Nanobody variants against a DUF4926 domain-containing protein from Bacillota

The target is a DUF4926 domain-containing protein from Bacillota.

Target sequence: MLKEYDVVRAKSDLNPLIPRGTKGAVMLILHENPNKYEVEFVDENGETLELLTVGDDDLELVEN

Starting nanobody, numbered sequentially like the target: QVQLVESGGGLVQAGGSLRLSCAASGLTFSLYGMGWFRQAPGKEREFVAAISRVGATYYADSVKGRFTISRDNSKNTQYLQMNSLKPEDTAVYYCAAMSQKGSSDGDWFDYWGQGTQVTVSS

Predicted structure:
């Protein structure tokens, strides 16, 4: 289960603006069992691209 | 009931410009990403451009540099400025509203307009 402010990346293309590999941060845990998150996806400069509701299978935790 | 209504289509000479509008109702517009698709006769519907709820944009390679998507949340409207039009841009153009959920299956748009015809003559 991911935690708020975990750094993640998209495991696949999630919408037209969020290709596989796009980094983001978990902003809110919306639901458990199954886990659903609000994730803010960002560009290489840290600017927001999109806010999406996604599940565990959509995300990969990024190592710090 | 969600409605997306396109306008601004028509006939234009190659090299010309058109601006499409899509007025939305029945949803809280500021909470949705928006997009444009097109379909030419005998071809599959293809992605043209998208704009996120925060204004980030993405374009199909075939239109990049010529088309600009924008939105005005105060008017519940998105726009597609189409410059340097070519005969291959001839199609019915559809407004679409993006799902608020990410999806690996590519089902990214929940609502669709009826389309507006754009015809580019040589």
């Amino acid at each position: 289960m991911l935690k708020e402010y975990d750094v993640v990346r998209a495991k696949s293309d999630l919408n037209p603006l969020i290709p596989r590999g796009t980094k983001g941060a978990v902003m809110l845990i919306l639901h458990e069992n199954p886990n659903k998150y609000e994730v803010e996806f960002v560009d290489e400069n840290g600017e927001t691209l999109e806010l999406l509701t996604v599940g565990d299978d959509d995300l990969e935790l990024v190592e710090n | 009931q969600v409605q997306l209504v396109e306008s601004g289509g028509g006939l234009v000479q190659a090299g010309g410009s058109l601006r499409l509008s899509c007025a939305a109702s029945g949803l809280t517009f500021s909470l949705y990403g928006m997009g444009w698709f097109r379909q030419a006769p005998g071809k599959e519907r293809e992605f043209v451009a998208a704009i996120s709820r925060v204004g980030a944009t993405y374009y199909a390679d075939s239109v990049k540099g010529r088309f600009t998507i924008s939105r005005d949340n105060s008017k519940n409207t998105q726009y597609l400025q189409m410059n340097s039009l070519k005969p291959e841009d001839t199609a019915v153009y559809y407004c679409a509203a993006m799902s608020q959920k990410g999806s690996s299956d590519g089902d990214w748009f929940d609502y669709w307009g009826q389309g507006t015809q754009v015809t580019v003559s040589s």

All structures and binding changes here are computed from modelled interfaces, and none is measured.

With S103Y, predicted affinity is sharply down. The binder's Ser103, in CDR3, makes a backbone-to-backbone hydrogen bond with target Leu14, whereas the tyrosine variant has no reliable bound model. Tyrosine has the same backbone groups, so its rigid ring may be hard to accommodate here. The starting design remains the current lead.

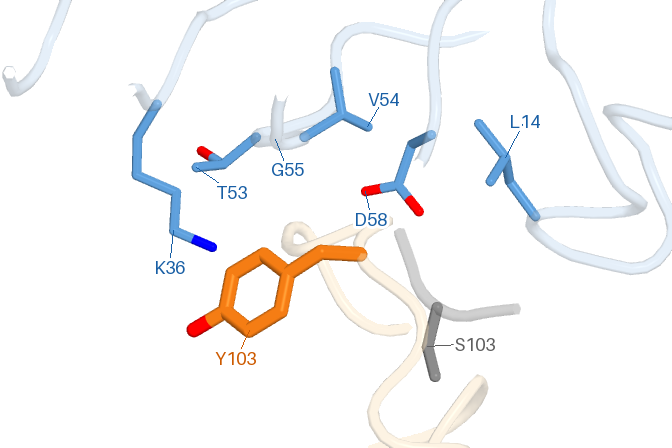
S103Y near target Leu14, Thr53 and Asp58, with the old side chain in gray, the new one in orange and target residues in blue. Each close-up shows one of several predicted models, with close polar atoms joined by dashes; the description keeps to bonds found in a majority of the models.

S52D with W108I is flagged for a large predicted loss of affinity. In CDR2, binder Ser52 rests against target Leu17 and hydrogen bonds to the backbone of Leu49. In CDR3, binder Trp108 covers the target loop from Asp13 to Pro16 and hydrogen bonds to the Leu14 backbone. The variant cannot be placed with confidence. Aspartate brings charge next to a leucine, and isoleucine lacks tryptophan's broad face and donor nitrogen, so either could be responsible.

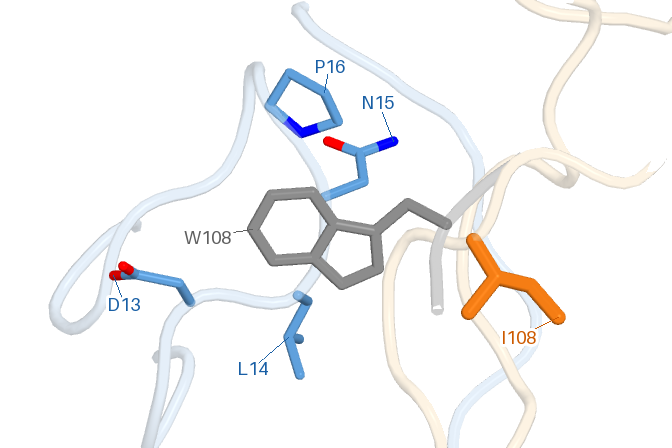
W108I, overlaid on the earlier design's pose, with target Asp13, Leu14, Asn15 and Pro16.

Should S104N be adopted, the target is expected to be held far more weakly. The binder's Ser104, in CDR3, only grazes target Ser12, Asp13, Leu14 and Asp58, yet asparagine leaves no dependable bound structure. Such light contacts do not explain so large an effect.

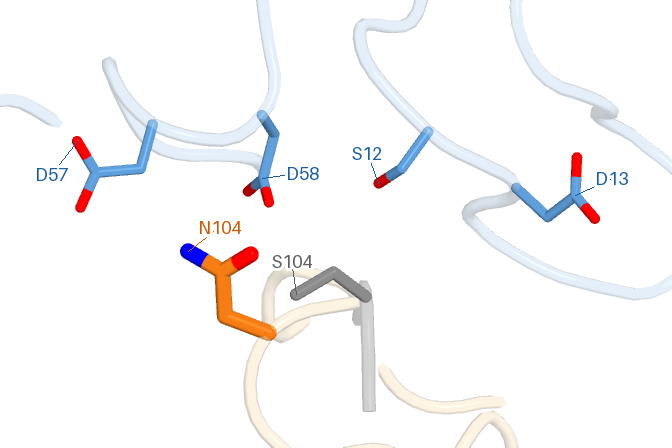
S104N with target Ser12, Asp13, Asp57 and Asp58.

The predicted affinity of the Y58F and K101Y variant, set against the current lead, comes out ahead. In CDR2, binder Phe58 keeps the tyrosine's contact with target Pro16 and adds Leu17, a nonpolar pair that should suit a ring without a hydroxyl. In CDR3, binder Tyr101 keeps the lysine's contact with target Thr53 and also meets Lys36, so removing a positive charge near that lysine may help. Binder Ser104 gains a hydrogen bond to target Asp58. The credit cannot be divided, and both substitutions enter the current lead.

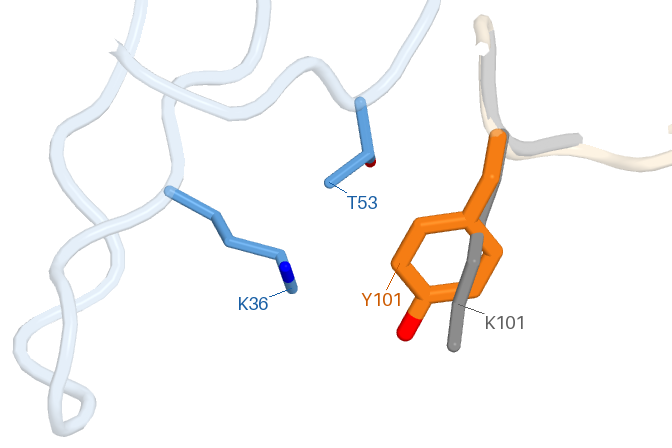
K101Y with target Lys36 and Thr53.

For F58G with G102L, modelled affinity drops steeply. Binder Phe58 had covered target Pro16 and Leu17, while Gly102 in CDR3 had a backbone hydrogen bond with target Thr53. No credible complex emerges. Glycine at 58 removes a hydrophobic surface, and leucine at 102 adds bulk where the two backbones meet, so both are plausible causes.

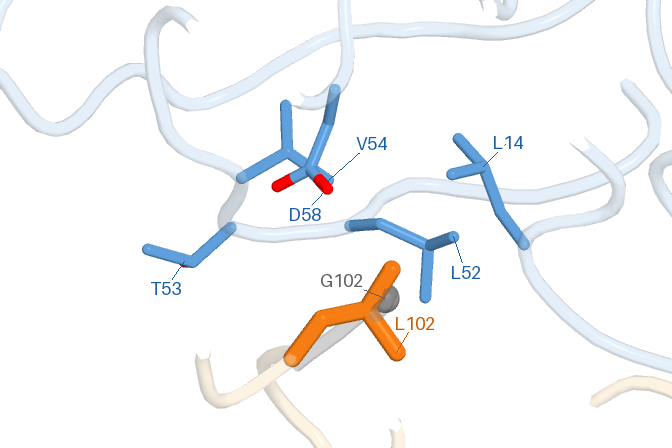
G102L with target Leu14, Leu52, Thr53, Val54 and Asp58.

F58I with Y101E registers as a predicted affinity gain. Binder Ile58 still lies against target Pro16 and Leu17, which suggests that this patch needs no aromatic ring. Binder Glu101 stays against target Thr53 and forms a salt bridge with Lys36, where tyrosine only made packing contact. Charge pairing is an appealing explanation, although the isoleucine may contribute too. The current lead now carries Ile58 and Glu101.

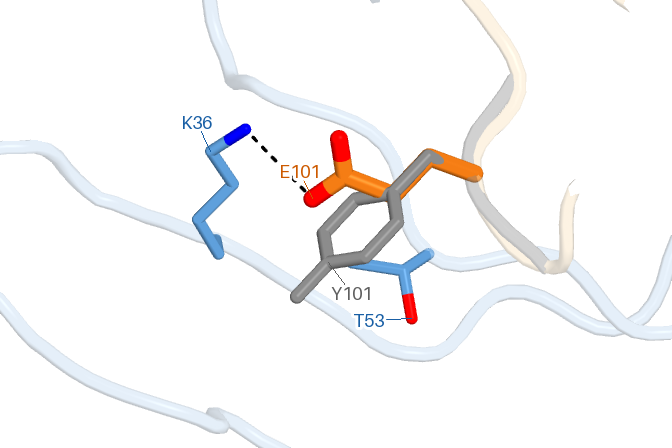
Y101E with target Lys36 and Thr53.

If A50S and T57I go in, both in CDR2, the model expects a weaker hold on the target. Binder Ser50 touches target Pro16 as alanine did, and Ile57, like threonine, only brushes Leu17. Binder Arg53 gains a hydrogen bond to the backbone of target Leu51, but binder Ser52 loses contact with Leu17. A hydroxyl may be a poor partner for the proline ring, though the two substitutions are not separated. Neither is kept.

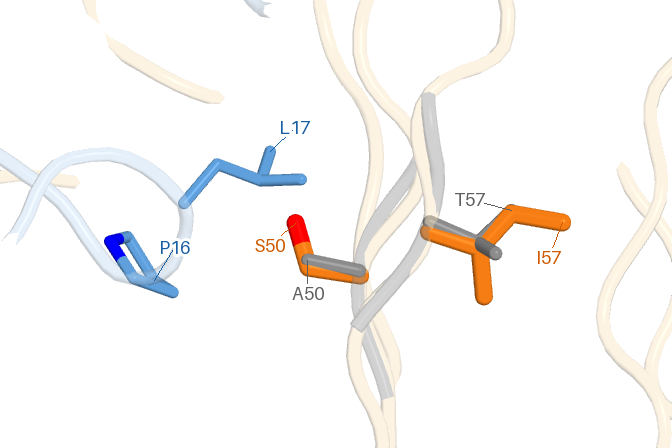
A50S and T57I with target Pro16 and Leu17.

Set against the current lead, the S104N and W108Y variant comes out behind in predicted affinity. Binder Asn104 loses the serine's hydrogen bond to target Asp58 and sits loosely near Ser12, Asp13 and Asp58. Binder Tyr108 still covers target Leu14, Asn15 and Pro16, but gives up Asp13 and the hydrogen bond to the Leu14 backbone. Tyrosine thus seems only a partial substitute for tryptophan, but asparagine has already fared badly alone and may share the blame.

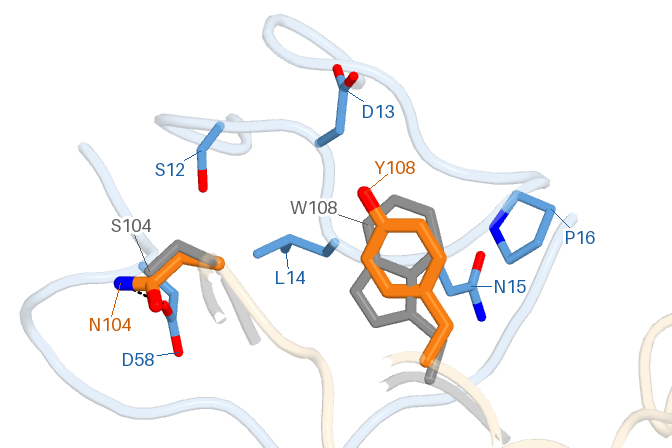
W108Y and S104N with target Ser12, Asp13, Leu14, Asn15, Pro16 and Asp58.

With S52T and I58L, computed affinity is down. In the current lead, binder Ser52 touches target Leu17 and Glu50 and hydrogen bonds to the Leu49 backbone. Threonine retains all of this and adds packing against Leu49, while binder Leu58 keeps target Pro16 and Leu17. The contact that disappears is between binder Met98, in CDR3, and target Leu17. Small shape changes around that leucine may matter, but the contacts offer no firm explanation.

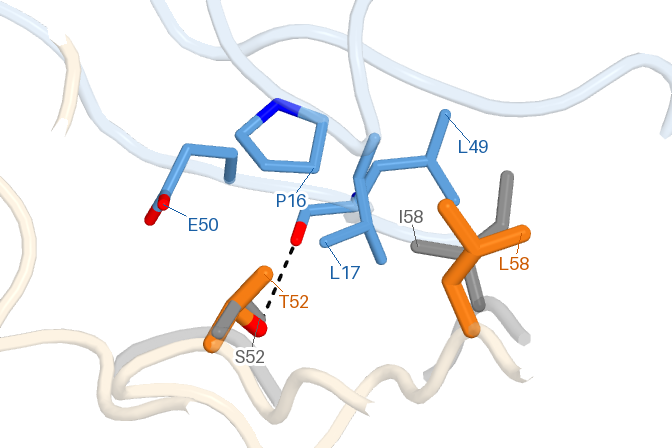
S52T and I58L with target Pro16, Leu17, Leu49 and Glu50.

S99P with S103A, both in CDR3, is flagged for a predicted loss of affinity. Binder Ser99 had skimmed target Leu52, and proline makes no lasting contact. Binder Ala103 preserves the backbone hydrogen bond with target Leu14. Elsewhere, binder Arg53 leaves target Leu51, Met98 leaves Leu17, and Glu101 loses its salt bridge with Lys36. These scattered losses could reflect proline reshaping the loop, although alanine is not ruled out.

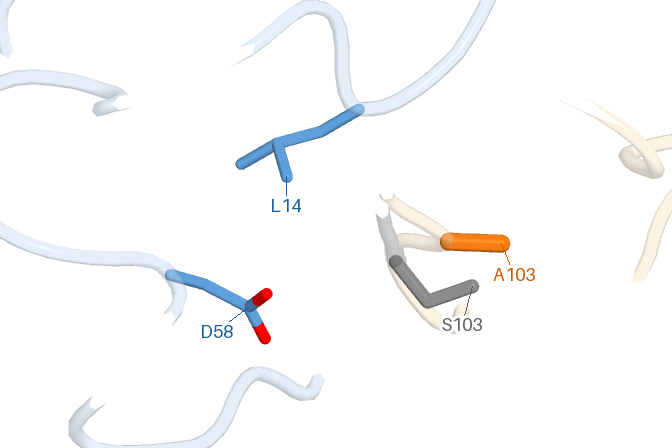
S103A with target Leu14 and Asp58.

Should S52I and W108L be adopted, the predicted grip on the target is much weaker. The model finds no trustworthy arrangement for the complex. Isoleucine replaces the small polar binder Ser52 beside target Leu17, Leu49 and Glu50, and leucine replaces the Trp108 ring that spans target Asp13 to Pro16. Neither new side chain can form a hydrogen bond, so hydrophobicity alone appears insufficient for this pair of positions.

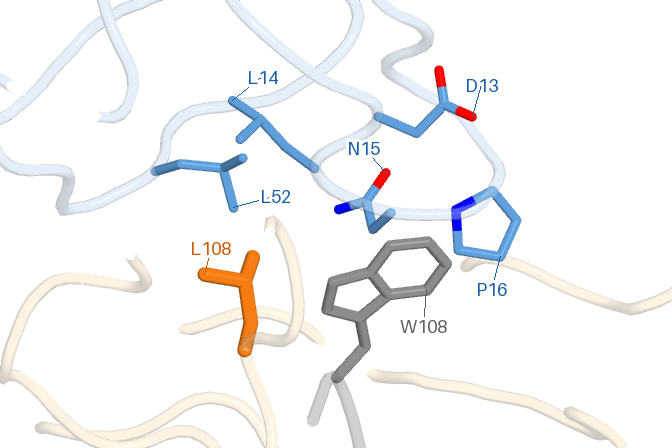
W108L with target Asp13, Leu14, Asn15, Pro16 and Leu52.

The modelled affinity of the M98H and E101H variant falls far behind the current lead. Binder Met98 had touched target Asn15 and Leu17, and histidine keeps only Asn15. Binder His101 stays on target Thr53 but lacks the salt bridge with Lys36, and the hydrogen bond from binder Ser104 to target Asp58 also goes. Histidine probably replaces neither a flexible nonpolar chain nor a negative charge well.

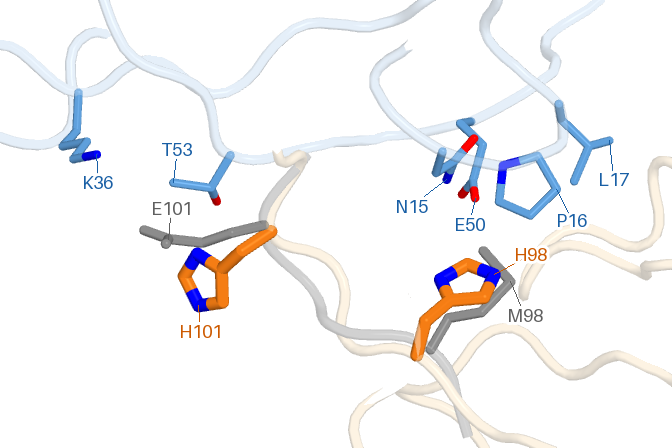
M98H and E101H with target Asn15, Pro16, Leu17, Lys36, Glu50 and Thr53.

For E101M with W108Y, predicted affinity is down by a wide margin. Binder Met101 lies against target Lys36 and Thr53 but has no charge to pair with the lysine. Binder Tyr108 again loses target Asp13 and the hydrogen bond to Leu14, and binder Ser104 no longer bonds to target Asp58. Much of the packing survives, which suggests that the lost polar interactions are the cost.

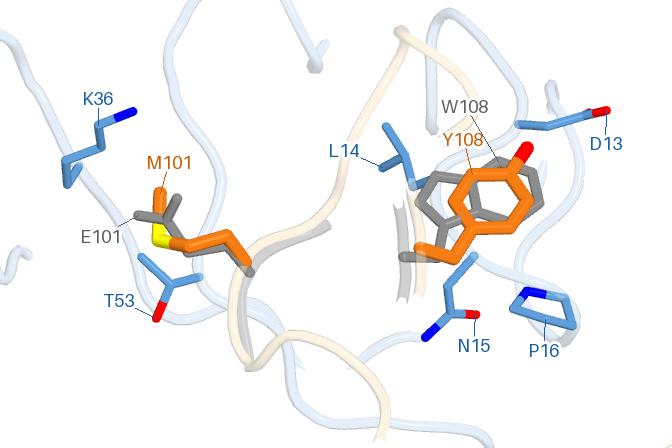
W108Y and E101M with target Asp13, Leu14, Asn15, Pro16, Lys36 and Thr53.

E101G with S103R registers as a computed affinity loss. Binder Gly101 has only fleeting contact with target Leu52 and Thr53, and the salt bridge with Lys36 is gone. Binder Arg103 maintains the backbone hydrogen bond with target Leu14. Binder Met98 loses target Leu17, and binder Ser104 loses its bond to target Asp58. Stripping the side chain from position 101 is the likelier cause, but this variant alone cannot show that.

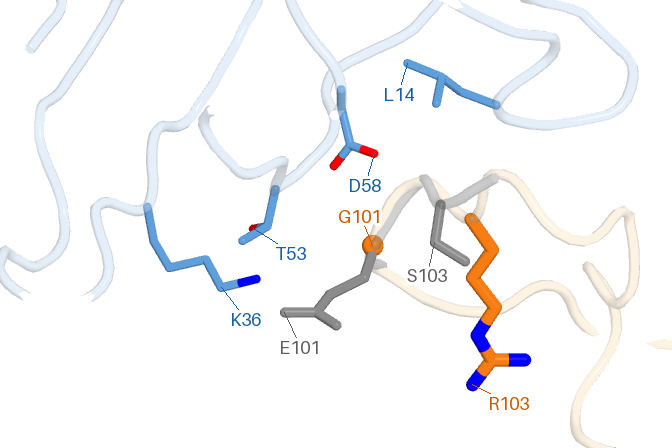
E101G and S103R with target Leu14, Lys36, Thr53 and Asp58.

If G102N is taken up, the target is expected to be bound far less tightly. Binder Asn102 keeps the backbone hydrogen bond with target Thr53, adds packing against Leu14 and Leu52, and hydrogen bonds to Asp58. Its neighbors, however, lose their hydrogen bonds: binder Ser103 to target Leu14, and binder Ser104 to target Asp58. The added side chain seems to make its own contacts by displacing the rest of the loop.

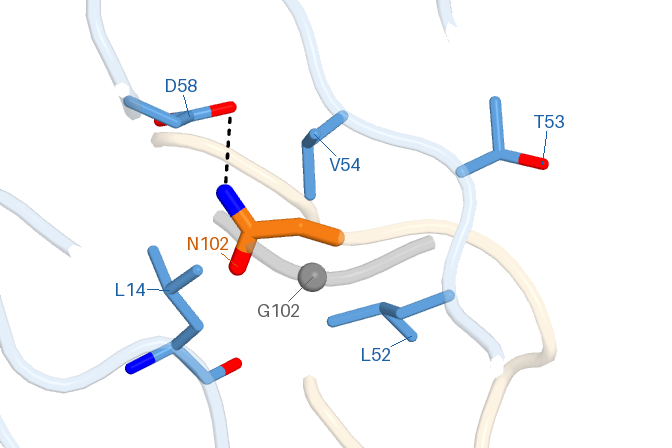
G102N with target Leu14, Leu52, Thr53, Val54 and Asp58.

The predicted affinity of the F109M variant comes out about even with the current lead. At this CDR3 position, the binder's methionine contacts target Pro16 just as phenylalanine does, so a sizeable nonpolar side chain appears to be enough. The current lead keeps Phe109.

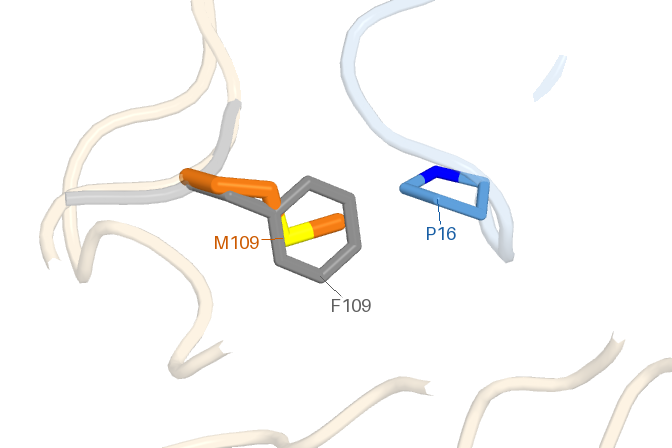
F109M with target Pro16.

With S103R alone, predicted affinity is up. Binder Arg103 keeps the backbone hydrogen bond with target Leu14, while binder Ser104 loses its bond to target Asp58, so the contacts do not account for the gain. A flexible, positive side chain may be drawn to this acidic target in a way that tyrosine is not. The result also points to Gly101 as the liability in the earlier E101G and S103R variant. Arg103 joins the current lead.

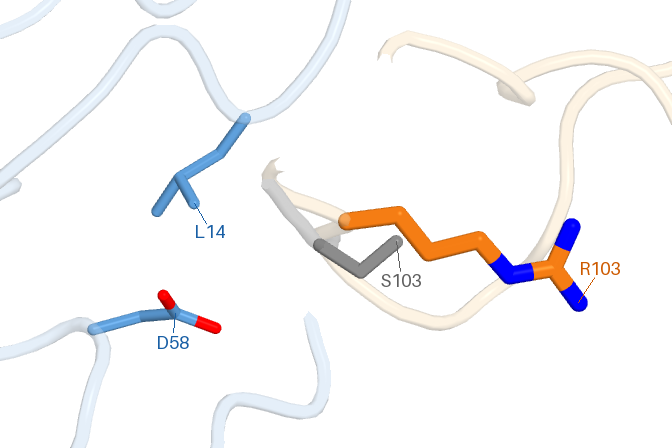
S103R with target Leu14 and Asp58.

G102T is flagged for a large modelled loss of affinity. Binder Thr102 retains the backbone hydrogen bond with target Thr53, presses against Leu14, Leu52, Val54 and Asp58, and hydrogen bonds to Asp58. Further away, binder Ala50 and Met98 lose target Pro16, and binder Val54 loses target Leu49. As with asparagine, local gains come with losses elsewhere, suggesting that a side chain here pushes the binder out of position.

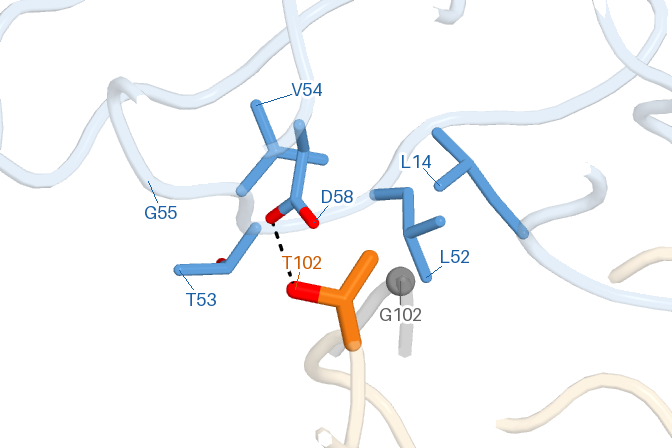
G102T with target Leu14, Leu52, Thr53, Val54, Gly55 and Asp58.

The best design overall carries Y58I, K101E and S103R. Its modelled interface is confident, and its predicted binding is far better than that of the starting nanobody.

Final sequence: QVQLVESGGGLVQAGGSLRLSCAASGLTFSLYGMGWFRQAPGKEREFVAAISRVGATIYADSVKGRFTISRDNSKNTQYLQMNSLKPEDTAVYYCAAMSQEGRSDGDWFDYWGQGTQVTVSS

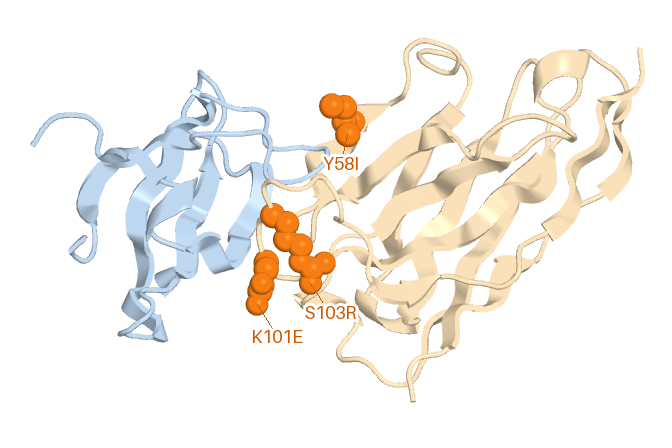
The final complex, with the target in pale blue, the binder in pale orange and side chains that differ from the start as orange spheres.

The predictions favor a binder that surrounds the target's Pro16 and Leu17 with mostly nonpolar side chains. In the final model, the binder's framework Phe47, along with Ala50, Ile58, Met98, Trp108 and Phe109, meets Pro16, and Ile58 also reaches Leu17. Isoleucine or phenylalanine at 58 features in the improved variants, and methionine does about as well as phenylalanine at 109. Tryptophan is preferred at 108, where it both covers the target loop and bonds to the Leu14 backbone, though its replacements are only tested alongside other substitutions. The same caveat applies to the small, polar Ser52, which bonds to the backbone of target Leu49 while binder Arg53, Val54 and Ala56 pack nearby.

The other anchor is the CDR3 backbone, with binder Gln100 and Gly102 bonding to target Thr53, and binder Arg103 to target Leu14. The predictions favor glycine at 102, arginine at 103, serine over asparagine at 104, and glutamate at 101 near target Lys36. The salt bridge with that lysine is not among the final model's contacts, however, so its role is uncertain. The clearest things to avoid are tyrosine at 103, asparagine at 104 and a side chain at 102, where predicted binding falls sharply even when new contacts form.